Mutating an antibody Fv against an EthD domain-containing protein

The target is an EthD domain-containing protein from Actinomycetes: MAKGILLVESHPSSPERDAEFNEWYETVHMPEVLALDGFVSARRFRPVRPGEPYVAVYDIEADDVTAAAKGVFAAAKSGGFNMSDSMQFDPPPAMRILELTAEQSAP

The starting Fv, numbered sequentially along each chain, is: VH: QVQLVQSGAEVKKPGASVKVSCKASGYTSTNVIIHWVRQAPGQGLEWMGETFVIFGILTYNEKFKGKATMTRDTSTSTAYMELSSLRSEDTAVYYCTIVFGKKVRVEYWGQGTLVTVSS VL: DIVMTQTPLSLSVTPGQPASISCRSSQSLEDLYGFNTFEWYLQKPGQSPKLLIYKISNRYSGVPDRFSGSGSGTDFTLKISRVEAEDVGVYYCFQSNLYSGTFGQGTKLEIK

In silico complex, binder last:
């Protein structure tokens, strides 16, 4: 069993749709991603600088982290997500798959 | 209502190139998959490739890598398939399709574009 | 590369009788993360192909309930409980995943 993350950077489709985008993301999209095999938890971050993206970090535990993360693409292709046009798709969200190499906690 | 309108029939000589267009109207989502499929006269369907628009991912049938190029113009909602170095074996009807929808799949096919390659 | 093999390649059926078309994949289409999809299409004479069944067994909008799909692993079946004249055409199975897509050779259905 390996550990990793899917890191997703995304923007609202326009500034006036920011609230709609965040509500959909946190109440609809994140739960749907977390229902996929290998996804165990997630955190989401608002940018502190104007113009930067929101960031979602999905924790993955699976024998093959890359395959589990690519399950997001498979689910999207099969119509398994309730997507919203309040998220910008041109350019598309930026995604990175990362494997855990070290983990430490402060005392 | 969604419509896919493809460019008209083309006659080409061997060695030329052709660019088939597929204009979509009547939908507002970028969460679509675009497929290109060809059918030679009297033959079956052959999958050429797809564009997964939401993630910007292009996947080609290995047979067509280096021969086919899929592109898209978002400002006109038009997809393109360009074939280079045409041979008589490339004579076929070329179809575009779009697939979208959440729980209920929605799929539309263009009317097809006949490309004839003859010397 | 996944090869999709249909049987029979040609089928002649008396109206009102059942018909069955098989499609076999060269590799199992079962996967943990749902990469593979499976569809059935009908191409009537002179027309573009039309989707009949998606995700193995879901009827597309407007498809009569006499059409049904089933299967798993490498073996998939399209059944028509009572063939009608409008069902004439060529039936194709299709699979796709994140890396490729493949049609079967087609099965021509004719009325006897």
């Amino acid at each position: 069993m390996a550990k990793g993350i899917l890191l997703v950077e995304s923007h609202p489709s326009s500034p006036e749709r920011d609230a709609e985008f965040n509500e959909w993301y946190e109440t609809v999209h994140m739960p749907e991603v977390l229902a996929l095999d290998g996804f165990v938890s997630a955190r989401r971050f608002r940018p502190v600088r104007p113009g930067e993206p929101y960031v979602a970090v999905y924790d993955i535990e699976a024998d093959d982290v890359t395959a589990a993360a690519k399950g997001v693409f498979a689910a999207a292709k099969s119509g398994g997500f309730n997507m919203s046009d309040s998220m910008q798709f041109d350019p598309p969200p930026a995604m990175r798959i990362l494997e855990l190499t070290a983990e430490q906690s402060a005392p | 209502q969604v419509q896919l309108v493809q460019s008209g029939a083309e006659v080409k000589k061997p060695g030329a190139s052709v660019k088939v267009s597929c204009k979509a109207s009547g939908y507002t989502s970028t969460n679509v998959i675009i497929h290109w499929v060809r059918q030679a006269p009297g033959q079956g369907l052959e999958w050429m490739g797809e564009t997964f628009v939401i993630f910007g991912i292009l996947t080609y049938n290995e047979k067509f890598k280096g021969k086919a190029t899929m592109t898209r113009d978002t400002s006109t909602s038009t997809a393109y398939m360009e074939l280079s170095s045409l041979r008589s074996e490339d004579t076929a009807v070329y179809y575009c399709t779009i697939v979208f929808g959440k729980k209920v799949r929605v799929e539309y096919w263009g009317q097809g574009t006949l490309v004839t390659v003859s010397s | 590369d996944i090869v999709m093999t249909q049987t029979p390649l040609s089928l002649s059926v008396t109206p009102g009788q059942p018909a069955s078309i098989s499609c076999r994949s060269s590799q199992s289409l079962e996967d943990l993360y749902g990469f593979n999809t499976f569809e059935w299409y009908l191409q009537k004479p002179g027309q573009s192909p039309k989707l009949l069944i998606y995700k193995i067994s879901n009827r597309y909008s407007g498809v009569p309930d006499r059409f049904s799909g089933s299967g798993s692993g490498t073996d998939f079946t399209l059944k028509i409980s009572r063939v009608e004249a409008e069902d004439v055409g060529v039936y194709y199975c299709f699979q796709s995943n994140l890396y490729s897509g493949t049609f079967g050779q087609g099965t021509k259905l004719e009325i006897k």

All structures and effects on binding described here come from calculation, and none from experiment.

The first design, heavy-chain T30P, is predicted to bind better than the starting Fv. The threonine in CDR-H1 rests against target F89; proline keeps that contact and adds target D85, while neighboring heavy-chain N31 gains a hydrogen bond to the backbone of target A76. Proline restricts the backbone and may hold the loop in a useful shape. This design becomes the current lead.

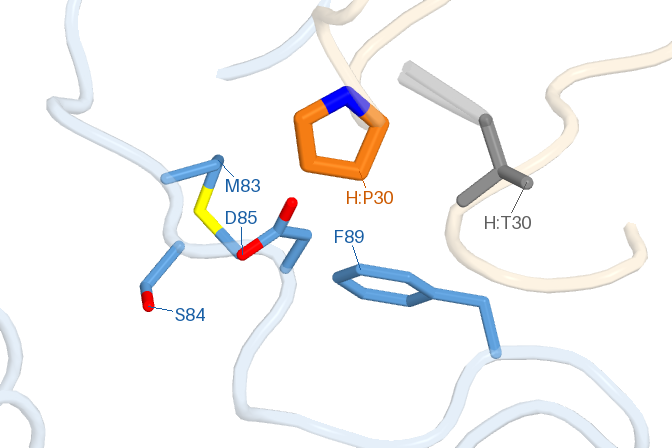
Heavy-chain T30P near target M83, D85 and F89, with the old side chain gray, the new one orange and target residues blue. In every panel, a dashed line is a polar contact in that particular model; the discussion ignores those that don't recur across predictions.

Heavy-chain F55Y, in CDR-H2, leaves predicted binding about the same. Tyrosine keeps phenylalanine's contacts with target F73, A76 and M95 and adds P93, but the hydrogen bond from heavy-chain N31 disappears. This nonpolar patch seems to accept a hydroxyl without rewarding it, and the lead is unchanged.

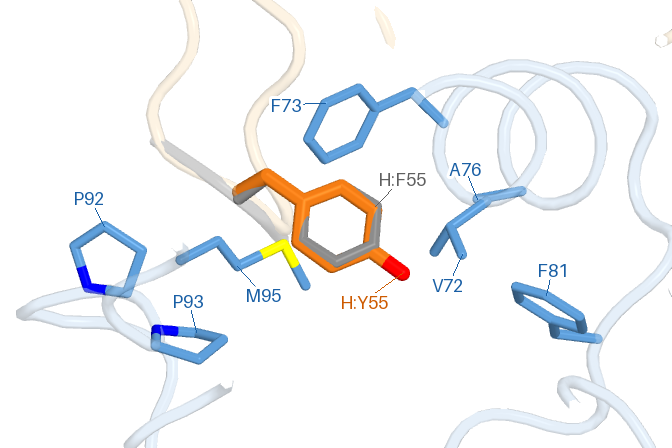
Heavy-chain F55Y beside target F73, A76, P93 and M95.

The calculation favors heavy-chain F55Y/G101A. Y55 makes the same contacts as in the previous design. In CDR-H3, G101 only grazes target G79, whereas alanine lies against target K77, which light-chain L98 now also touches. The heavy chain gives up the N31 hydrogen bond and the contacts of F52 with target F73 and K102 with target N82. Since F55Y alone is neutral, the gain probably depends on the alanine, whose methyl group can pack against lysine's hydrocarbon stem. Both mutations enter the current lead.

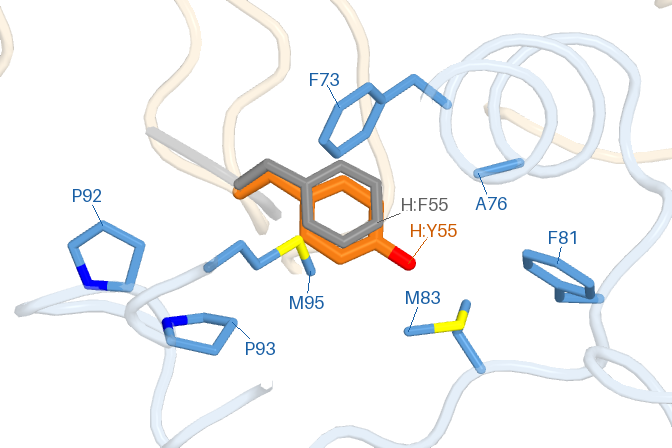
Heavy-chain F55Y, from the F55Y/G101A design, with target F73, A76, P93 and M95.

Heavy-chain I54A is predicted to destabilize the complex greatly. In the lead, this CDR-H2 isoleucine sits against target M83; with alanine, the Fv cannot be placed reliably. There are no new contacts to interpret, but a methyl group is plausibly too small to cover the methionine.

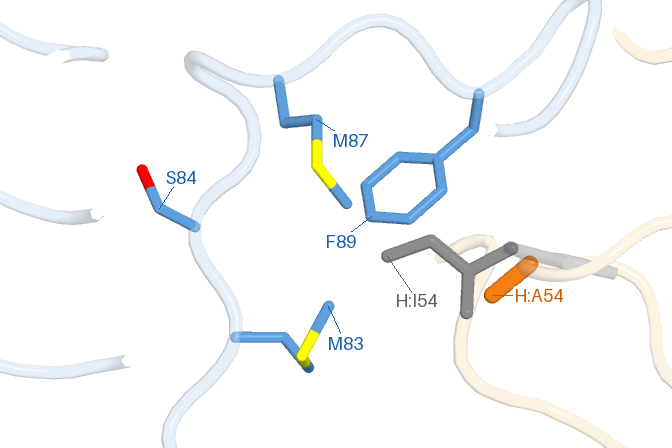
Heavy-chain I54A near target M83, M87 and F89.

Heavy-chain G56M is strongly disfavored by the calculation. The CDR-H2 glycine only brushes target P92, and the methionine version yields no dependable model of the complex. The loop may need glycine's backbone freedom or lack room for a side chain, though the contacts cannot settle this.

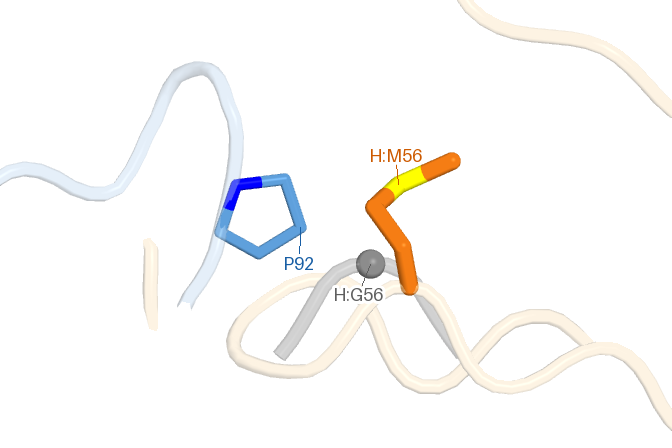
Heavy-chain G56M next to target P92.

With heavy-chain Y55W, predicted binding hardly changes. Tryptophan retains target A76, P93 and M95, loses F73 and reaches M83 and M87. The larger ring apparently trades one hydrophobic contact for others, and the lead keeps tyrosine.

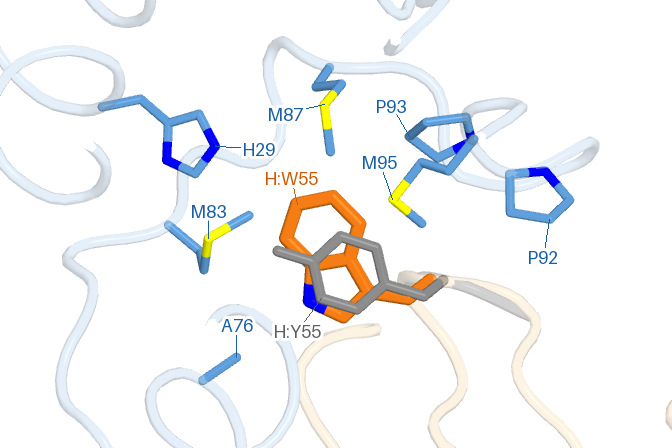
Heavy-chain Y55W among target A76, M83, M87, P93 and M95.

The design carrying heavy-chain F52H is predicted to bind far worse. The CDR-H2 phenylalanine lies against target A76 and K77, while histidine leaves the binding arrangement uncertain. A smaller, more polar ring is probably a poor cover for an alanine and a lysine stem.

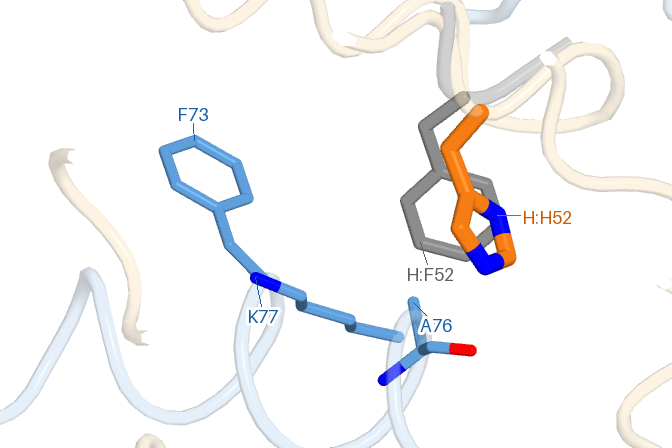
Heavy-chain F52H facing target F73, A76 and K77.

Heavy-chain I54L is neither favored nor disfavored by the calculation. Leucine keeps target M83 and adds F89. Elsewhere in the heavy chain, F52 regains target F73 and N31 loses target M83. An aliphatic side chain of equal size seems to do the same job, and isoleucine stays.

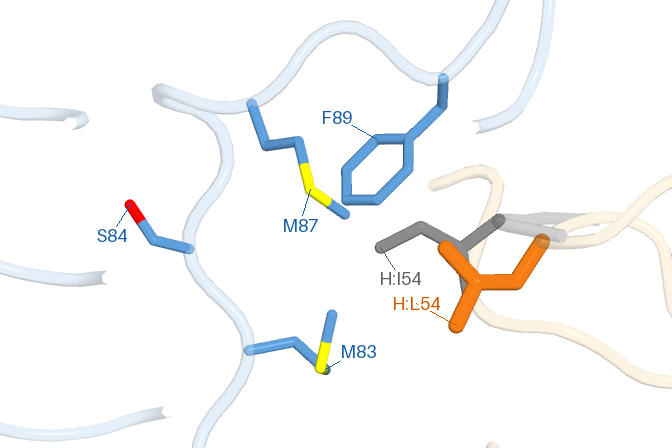
Heavy-chain I54L beside target M83 and F89.

Heavy-chain K103P is predicted to stabilize the complex. The CDR-H3 lysine merely skims target S78 and G79, whereas proline settles against G79. A compact ring can approach the exposed backbone of a glycine and may also stiffen the antibody loop. This design becomes the current lead.

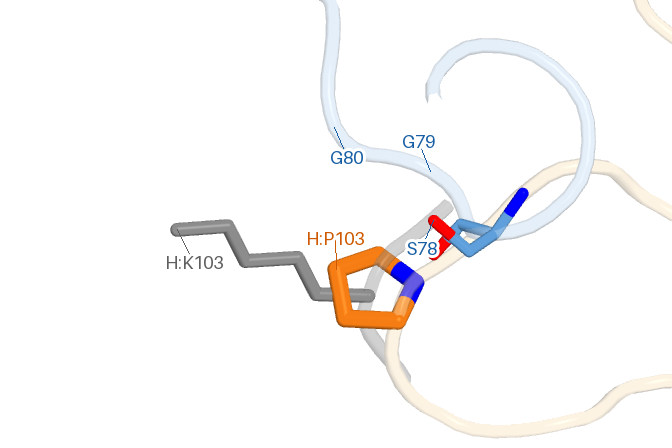
Heavy-chain K103P near target S78, G79 and G80.

On this lead, heavy-chain I54A is predicted to bind much worse. This time the complex can be modelled: alanine touches target F89 but loses isoleucine's contact with M83, and light-chain L98 loses target K77. This supports the inference that position 54 needs enough bulk to reach the methionine.

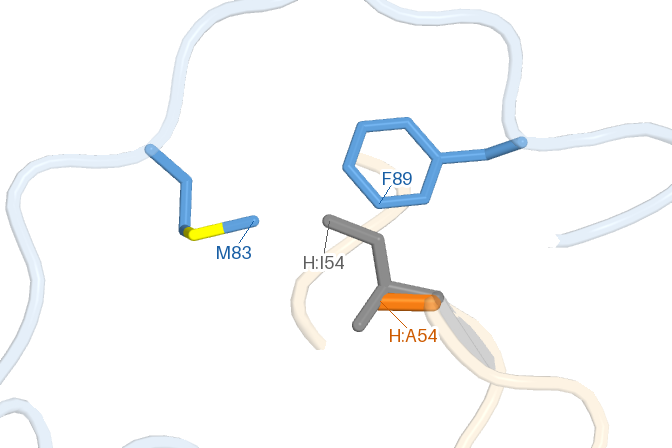
Heavy-chain I54A with target M83 and F89.

The calculation disfavors light-chain Y33G. The CDR-L1 tyrosine spreads across target D37, A67 and A68, and glycine keeps no consistent contact. Losing a broad ring that covers two small helical side chains likely accounts for the cost.

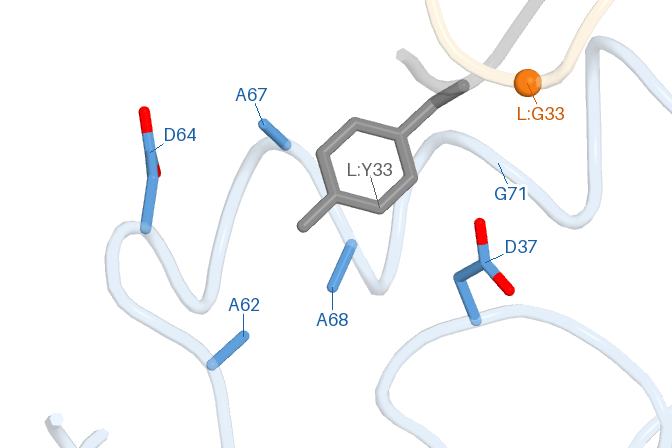
Light-chain Y33G opposite target D37, A67 and A68.

Heavy-chain Y55N is predicted to destabilize the complex severely. Tyrosine fits against target F73, A76, P93 and M95, but asparagine gives no trustworthy placement of the Fv. Since three aromatic residues perform alike here, a short polar amide probably offers too little hydrophobic surface.

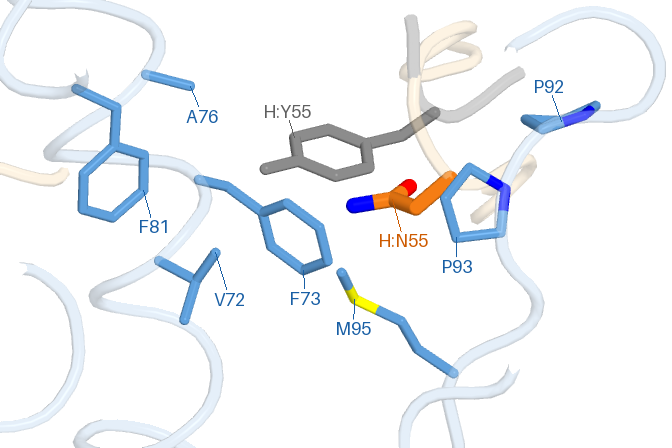
Heavy-chain Y55N near target F73, A76, P93 and M95.

Combining heavy-chain Y55I with light-chain F35I gives a design predicted to bind far worse. Heavy-chain I55 keeps target F73 and M95 but loses A76 and P93. In CDR-L1, I35 keeps target A67 and K70 but loses A74, while light-chain L32 picks up target D37. Both isoleucines cover less than the rings they replace, but the loss cannot be assigned to either alone.

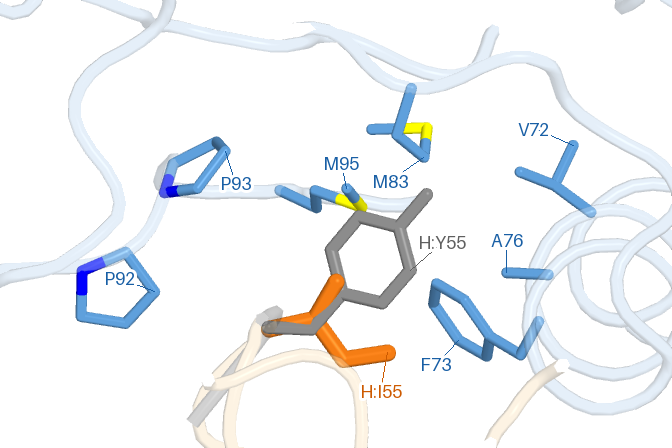
Heavy-chain Y55I, from the design also carrying light-chain F35I, with target F73, A76, P93 and M95.

Light-chain L98Y is disfavored by the calculation. The CDR-L3 leucine touches target K70, F73 and K77, along one face of a helix; tyrosine keeps the first two and loses K77. The long, flat ring may fit this face less well than a branched aliphatic side chain.

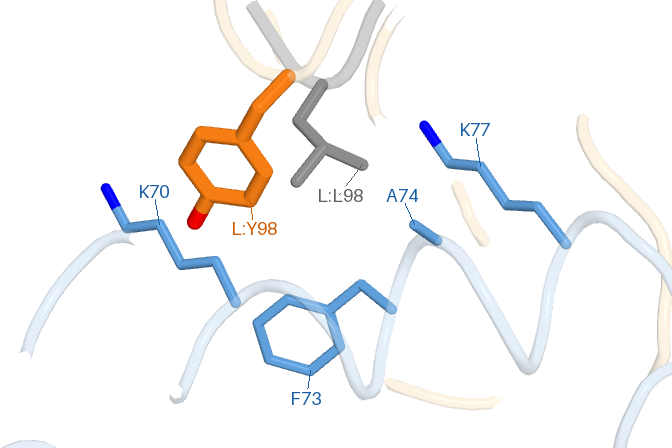
Light-chain L98Y along target K70, F73, A74 and K77.

Light-chain Y33K/Y99L is predicted to destabilize the complex substantially. K33 holds none of tyrosine's contacts with target D37, A67 and A68, forming no lasting salt bridge despite the nearby aspartate. In CDR-L3, Y99 leans on target K70, which leucine scarcely reaches. Light-chain F35 gains target G71. Both lost rings could matter, although these mutations are assessed only together.

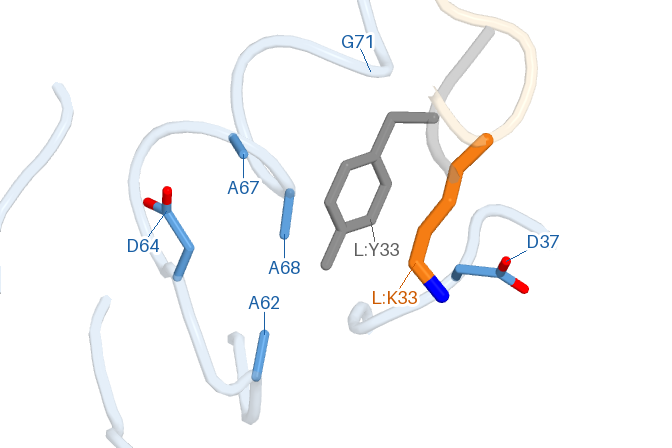
Light-chain Y33K, from the Y33K/Y99L design, near target D37, D64, A67 and A68.

Heavy-chain I54W is predicted to bind worse. Like isoleucine, tryptophan touches target M83, and it adds W24, S84, M87 and F89, yet light-chain L98 loses target K77. The bulky ring may shift the Fv enough to loosen packing elsewhere, so a wider footprint need not mean a better fit.

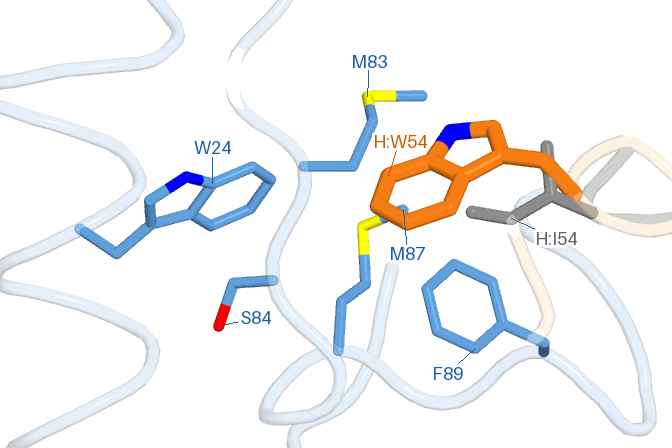
Heavy-chain I54W among target W24, M83, S84, M87 and F89.

The best design overall carries heavy-chain T30P/F55Y/G101A/K103P with an unchanged light chain. It is predicted to bind far better than the starting Fv, and its interface is modelled with confidence.

Its sequence is: VH: QVQLVQSGAEVKKPGASVKVSCKASGYTSPNVIIHWVRQAPGQGLEWMGETFVIYGILTYNEKFKGKATMTRDTSTSTAYMELSSLRSEDTAVYYCTIVFAKPVRVEYWGQGTLVTVSS VL: DIVMTQTPLSLSVTPGQPASISCRSSQSLEDLYGFNTFEWYLQKPGQSPKLLIYKISNRYSGVPDRFSGSGSGTDFTLKISRVEAEDVGVYYCFQSNLYSGTFGQGTKLEIK

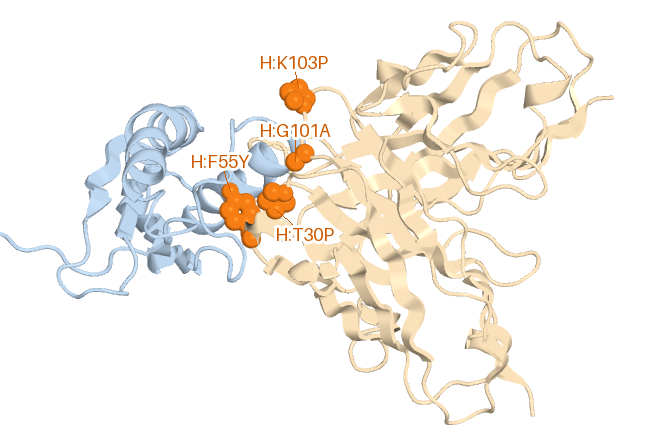
The final complex, with the target pale blue, the Fv pale orange and side chains that differ from the start as orange spheres.

The predictions favor a binder that covers the target's helix from A67 to S78 and the nonpolar patch formed by M83, F89, P93 and M95. Target K77 is central: heavy-chain E50 forms a salt bridge with it, while heavy-chain I33, F52 and A101 and light-chain L98 pack around it. Heavy-chain framework residue T74 adds a hydrogen bond to target D90, though neither polar contact is probed by mutation.

In the heavy chain, the calculation prefers phenylalanine to histidine at 52, a medium aliphatic residue at 54, an aromatic ring at 55 and glycine to methionine at 56. Its gains come with compact residues in lightly engaged loop positions: proline at 30 and 103, and alanine at 101. In the light chain, it favors keeping Y33 and L98, with less direct support for the rings of F35 and Y99. The predictions argue against stripping away those rings, placing small polar groups on the hydrophobic contacts, or forcing large aromatics into positions where isoleucine or leucine already fits.